# Shaping a minibinder against a bacterial DUF3291 protein

The starting design is a 78-residue minibinder that lays its second helix along a bacterial DUF3291 domain-containing protein. All structures and binding outcomes here are computed, and none has been checked by experiment.

Target sequence: MEFHLAQINIGKMLAPIDSSVMAEFVANLDRINALAENSEGFVWRLKDDSNNATTIKVYNDDLIIVNMSVWEHPDYLFQYVYQSAHVEIFKRRKEWFERMSEMHMVLWYVPAGHKPSVNEAVEKLNFLRNNGETPLAFTFRKRFTAEEAASYNV

Starting binder: GLGALKAKEKRVIKAIRKALKKLKKRLPKVEVTFKDGNLTLKNKKVDLKDEAAQDMILKVEDLQEELEETEDDIKAAQ

The two are predicted to dock like this:
Amino acid sequence: MEFHLAQINIGKMLAPIDSSVMAEFVANLDRINALAENSEGFVWRLKDDSNNATTIKVYNDDLIIVNMSVWEHPDYLFQYVYQSAHVEIFKRRKEWFERMSEMHMVLWYVPAGHKPSVNEAVEKLNFLRNNGETPLAFTFRKRFTAEEAASYNV
Amino acid sequence: GLGALKAKEKRVIKAIRKALKKLKKRLPKVEVTFKDGNLTLKNKKVDLKDEAAQDMILKVEDLQEELEETEDDIKAAQ
């Protein structure tokens, strides 16, 4: 079975998405999303509502924003995250987002063609938070292969 | 305490400089600016198959994040 790599990250905004505080972050969203879509190994991303700043209320908190995407392999996501213009937006994150004390991003494997739901992603983030990095849910700090994930017994 | 936080800050800065030396050997074209606790890396493109270089970039980024958090904690303690 062929697998792809899913990721979600969450951020808690300092102010509502339509505020002046968030304006420059919002002004960069189209460019950053296009950068991902044109990156090697990109498969799919959860698309934001263009008339609405937030598409989900996973934690019953209007200030939570999510970013979720699927990639052919973790190395392509690594290249996008650490080696592209995405880095410049990340360096400015304190202008827009609170420092989070809990883990706020997770990687996991999905069957090729699968488009994960936000609920699936939140369950993976909770699993990572409760168990640390395992083949079922991990970060770049401790990576696993798709084969390790497929053979992992819970 | 403030003293423990400042000692941590010094250790993290030392670790960053050590990690940057290793990274520069692996990626000789990388351009590094590290001044007043601010790190900028340019020309850090890595071959997809070069896992050692990937790990070196991750190490530097993790240390930079730890430095930023430590400096924030120092400000909060002052």

Binder I57 and L58 rest against an aromatic patch formed by target F78, Y82 and F140. Acidic residues along the same helix face target R93, K94, R99, R141 and R143. A binder loop reaches target D75, Y76, Q79 and Q83, and the second strand meets target K91.

Each step mutates the reference, meaning the best binder so far. Mutations carry forward only when a variant improves on it.

## 1. L48Q, Q54S and E69V

Loop residue L48 rests against target D75, Y76 and Q79. On the helix, Q54 hydrogen-bonds to target D75 and R143 and touches F78, while binder E69 leans on target R99.

Predicted affinity falls sharply. The variant cannot be placed reliably on the target, and the loss cannot be assigned to any one mutation.

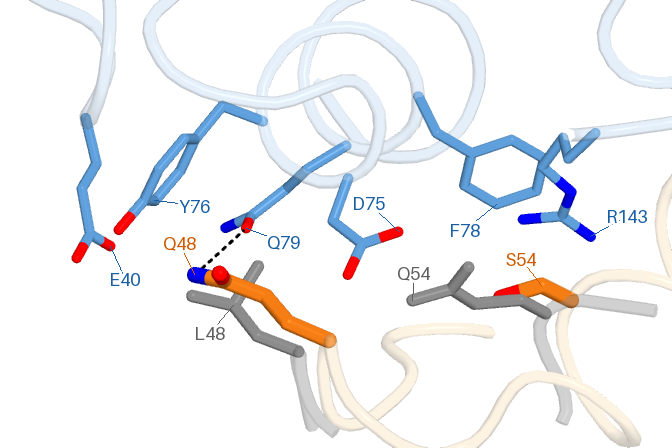
L48Q and Q54S near target D75, Y76, F78 and R143, with old side chains gray, new ones orange and target residues blue. Throughout, dashed lines are the polar contacts of just the one model drawn; the text counts only contacts that most of the models share.

## 2. D55W

Helix residue D55 forms a salt bridge with target R143.

The D55W form is predicted to grip the target less tightly. Its placement is uncertain, but tryptophan plausibly gives up the charge pairing while adding awkward bulk.

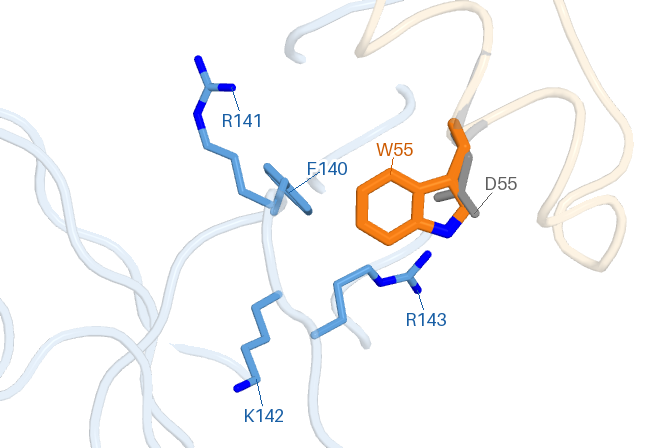
D55W beside target F140, R141 and R143.

## 3. Q54F

Binder Q54 offers its amide to target D75 and R143 while lying against F78.

This variant's affinity is estimated to be close to that of the reference. The ring contacts target F78, F140 and R143, and the binder shifts: L39 and K44 lose hydrogen bonds, while L41 gains one to target Q83. Gains and losses may cancel.

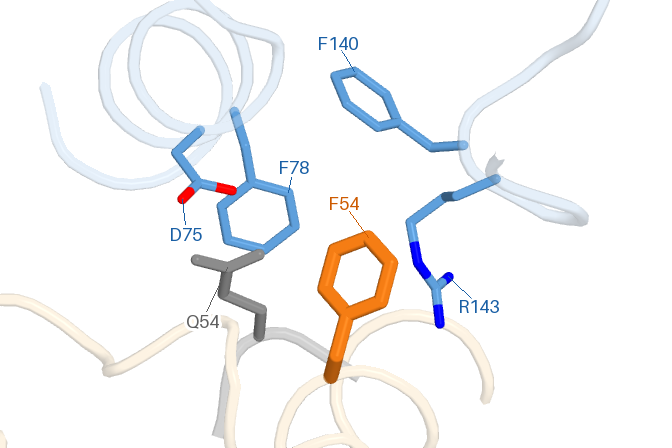
Q54F among target D75, F78, F140 and R143.

## 4. D55E

This mutation lengthens the acid paired with target R143 by one methylene group.

The variant is expected to bind worse, and no dependable pose emerges. Since the charge is preserved, position 55 seems to need aspartate's compact geometry, which tryptophan also lacks.

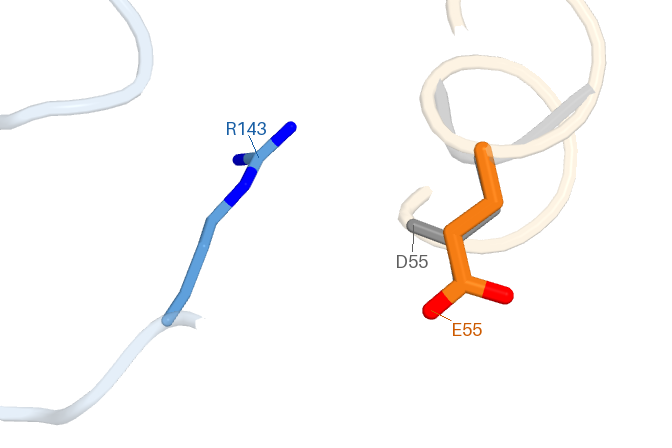
D55E beside target R143.

## 5. E65N, E68K and D73P

Farther along the helix, E65 grazes target R93, while binder E68 and D73 form salt bridges with target R93 and R99, respectively.

Computed affinity drops steeply, leaving the binding arrangement unresolved. Lysine may be repelled by this basic surface and proline may disrupt the helix, but their effects are not separated here.

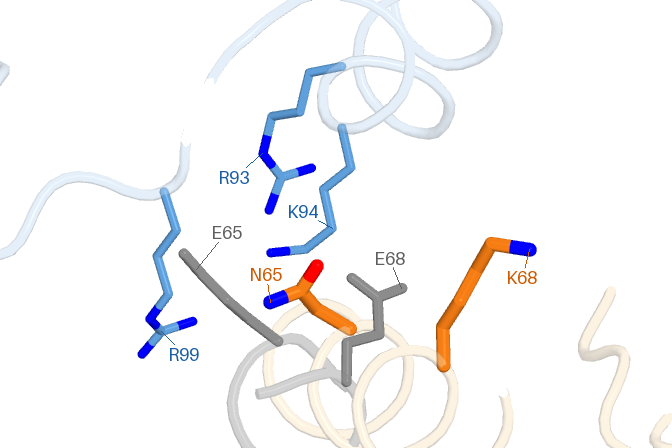
E68K and E65N near target R93, K94 and R99.

## 6. E51H

Near the start of the second helix, E51 makes only glancing contact with target R143.

The E51H form is predicted to grip far more tightly and becomes the reference. H51 hydrogen-bonds to target D75, while binder Q54 loses its own bond to that residue. The likely benefit is replacing a negative charge near a target acid with a hydrogen-bond donor.

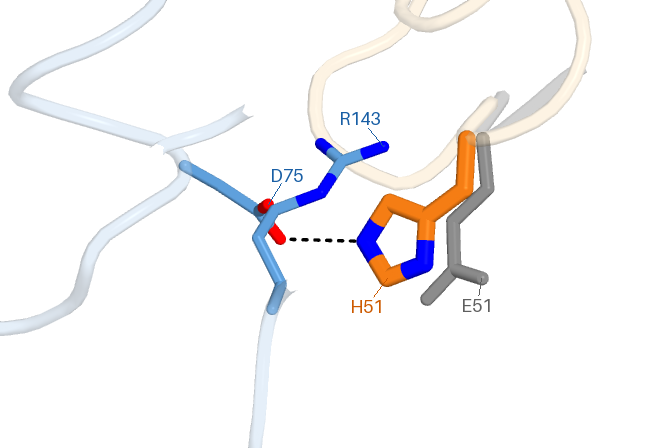
E51H with target D75 and R143.

## 7. E65D

Binder E65, which only brushes target R93, is shortened.

Estimated affinity stays near that of the reference, so the mutation is set aside. D65 forms a salt bridge with target R93, but an added contact need not bring a net gain.

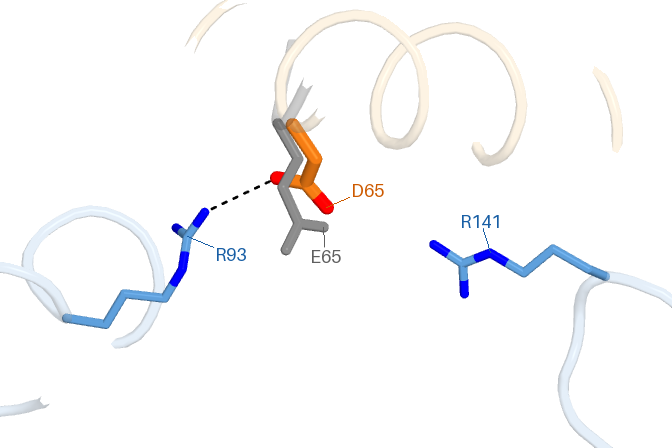
E65D near target R93 and R141.

## 8. E68D

The same shortening is applied to binder E68, a salt-bridge partner of target R93.

The variant is expected to bind about equally well. D68 only skims target R93 and K94, while binder D62 settles against target R141. The original bridge appears dispensable.

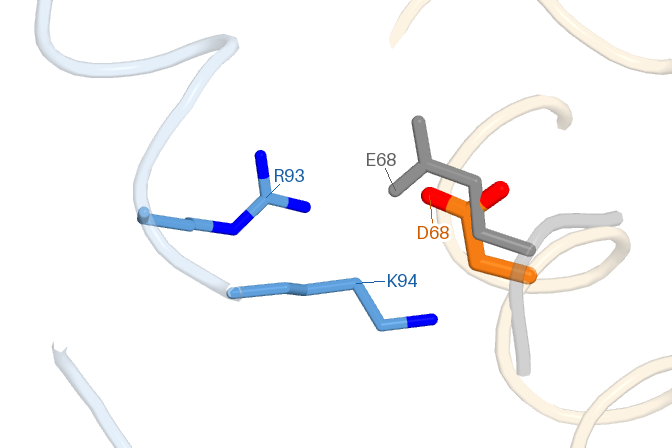
E68D beside target R93 and K94.

## 9. L58W

Helix residue L58 sits against target F78, Y82 and F140.

Predicted affinity is level. Tryptophan hydrogen-bonds to target Y82 and lies against Y82, F140 and R141. However, it leaves target F78, and binder D62 loses its salt bridge to target R141, which may offset the gains.

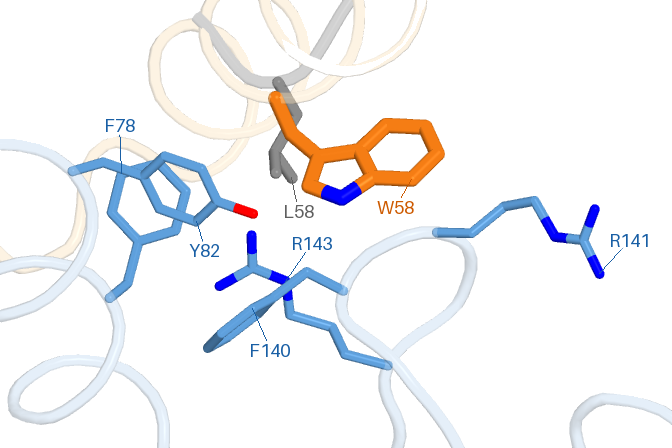
L58W among target F78, Y82, F140 and R141.

## 10. D62L, E68H and E69M

Helix residues D62 and E68 pair with target R141 and R93, respectively. Binder E69 touches target R99 and bonds to it through the backbone.

This form is modelled as gripping less tightly. L62 and M69 still touch their arginines, while H68 just reaches target K94. Removing several acids opposite a basic surface probably costs attraction, though no single mutation can be blamed.

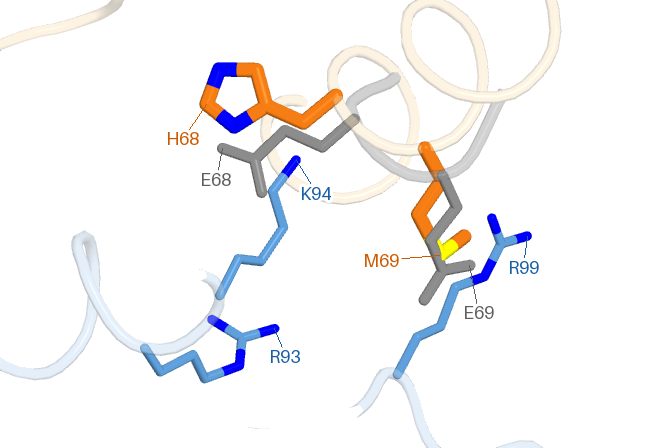
E69M and E68H near target R93, K94 and R99.

## 11. D73E

Near the helix end, D73 forms a salt bridge with target R99.

The variant's estimated affinity is similar to the reference's. E73 makes no lasting target contact, suggesting that this peripheral bridge contributes little.

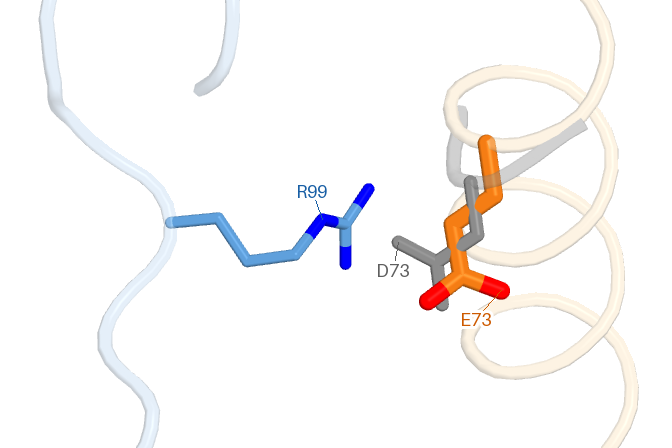
D73E beside target R99.

## 12. E68Y

An aromatic ring replaces the binder glutamate paired with target R93.

Binding is expected to be about the same. Y68 merely grazes target K94. As with E68D, the bridge from this position seems optional.

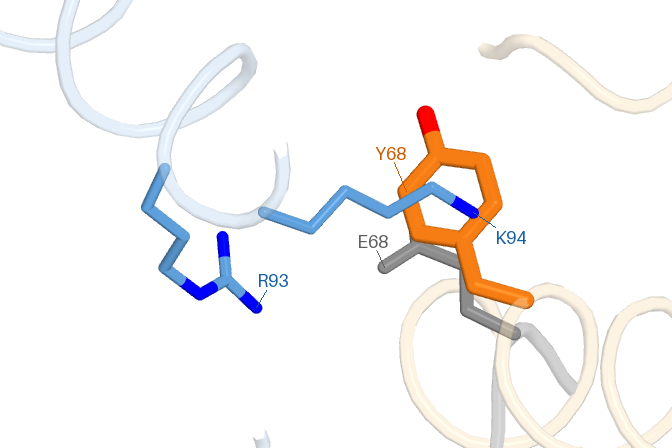
E68Y near target R93 and K94.

## 13. E65S

Binder E65, in faint contact with target R93, becomes a small, neutral residue.

Computed affinity holds steady. Serine hydrogen-bonds to target R93, so position 65 apparently does not require a charge. The reference still carries only E51H.

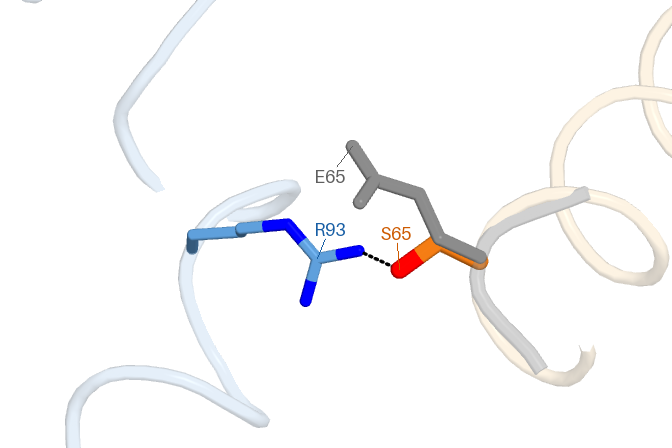
E65S beside target R93.

## 14. V46I

In the reference, loop residue V46 scarcely reaches target Q83.

The V46I form is predicted to grip more tightly and becomes the reference. Isoleucine rests against target Q83, and its extra carbon may help seat the loop. Binder N38 and L48 gain contacts with target K91 and Q79, and binder Q54 regains its bond to target D75. These gains seem to outweigh the loss of binder K44's hydrogen bonds and D73's salt bridge.

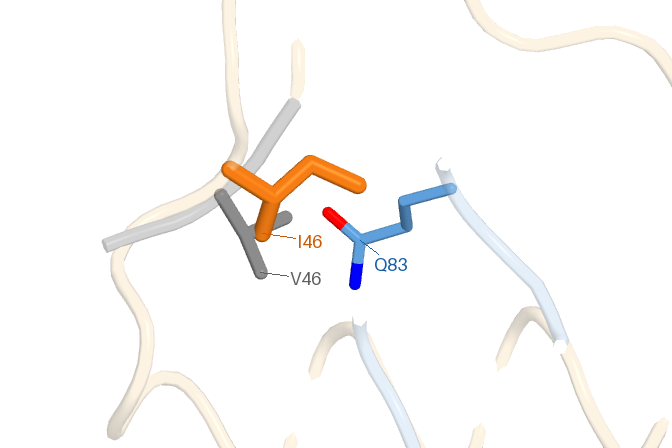
V46I beside target Q83.

## 15. Q54N

Binder Q54 now hydrogen-bonds to target D75 and touches F78. Asparagine carries the same amide on a shorter stem.

Affinity is estimated to be far below that of the reference. N54 still touches target F78 but loses the bond to D75, probably for lack of reach. Contacts also rearrange elsewhere, so that bond may not explain the whole drop.

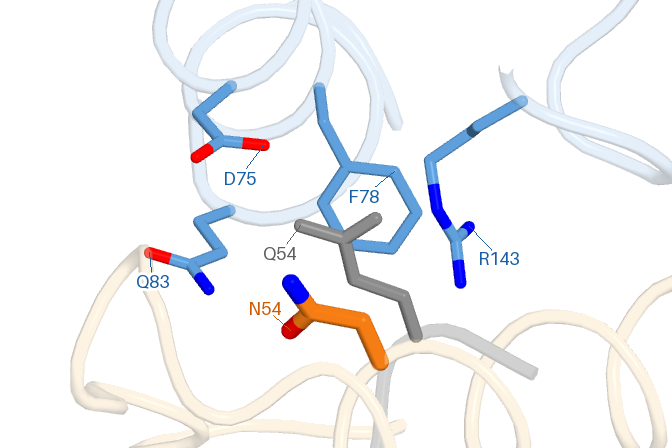
Q54N with target D75, F78, Q83 and R143.

## 16. Q54Y

The same glutamine, held between target D75 and F78, becomes tyrosine.

The variant is expected to bind worse. Y54 touches both residues without the hydrogen bond, and new backbone bonds from binder L41 and K44 to target Q83 apparently do not compensate. Phenylalanine broke even here, but in an earlier reference and with a shifted pose.

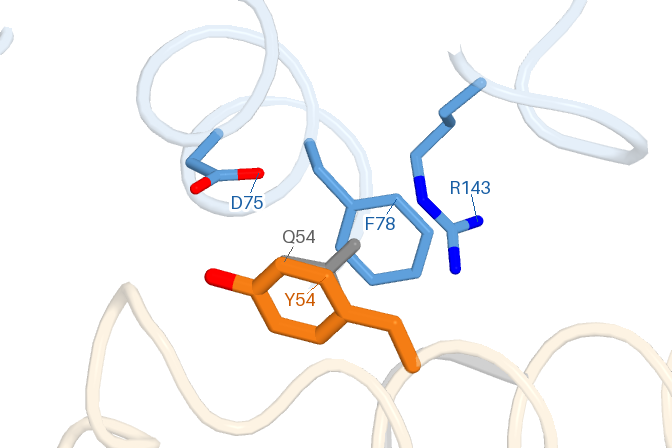
Q54Y near target D75, F78 and R143.

## 17. L39V, K44S and E65D

Strand residue L39 now only brushes target V87, and loop residue K44 has no stable partner. Binder E65 forms salt bridges with target R93 and R99.

Predicted affinity rises, and all three mutations are kept. The backbones of V39 and S44 hydrogen-bond to target K91 and Q83, respectively, while D65 retains the bridge to target R93. Binder N38 loses contact with target K91. E65D alone was neutral earlier, which hints at better seating of the strand and loop, but the credit cannot be divided.

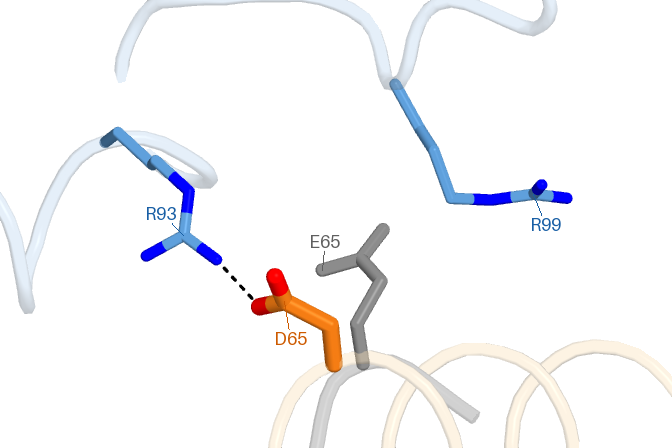
E65D with target R93 and R99.

## The resulting design

The best design carries L39V, K44S, V46I, E51H and E65D. It is predicted to bind far better than the start, with a confidently modelled interface.

Final binder: GLGALKAKEKRVIKAIRKALKKLKKRLPKVEVTFKDGNVTLKNSKIDLKDHAAQDMILKVEDLQDELEETEDDIKAAQ

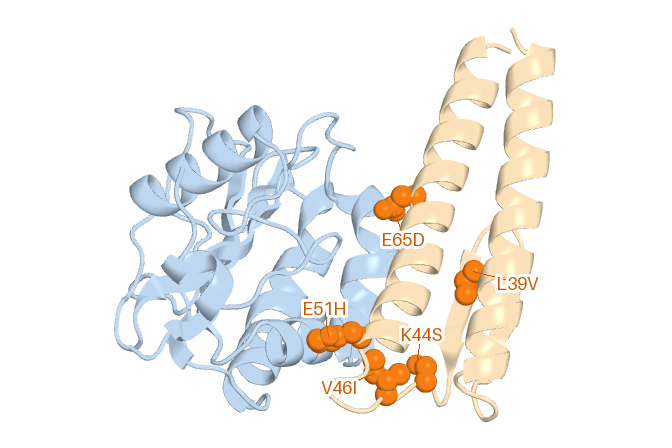
The whole complex, with the target pale blue, the binder pale orange and side chains that differ from the start as orange spheres.

## What this target wants

The predictions favor a helix with hydrophobic side chains at binder positions 57 and 58, covering target F78, Y82 and F140. Beside this patch, polar geometry matters. Histidine at 51 and glutamine at 54 hydrogen-bond to target D75, and aspartate at 55 pairs with target R143.

In the loop, they favor isoleucine at 46, with leucine retained at 48. Valine at 39 and serine at 44 accompany backbone bonds to target K91 and Q83. The rest of the contacting helix face is best kept broadly acidic, including binder D62 opposite target R141, although positions 65, 68 and 73 each tolerate some change.

The predictions argue against shortening Q54 or replacing it with tyrosine, enlarging D55, and removing several acids at once, especially when lysine and proline take their place.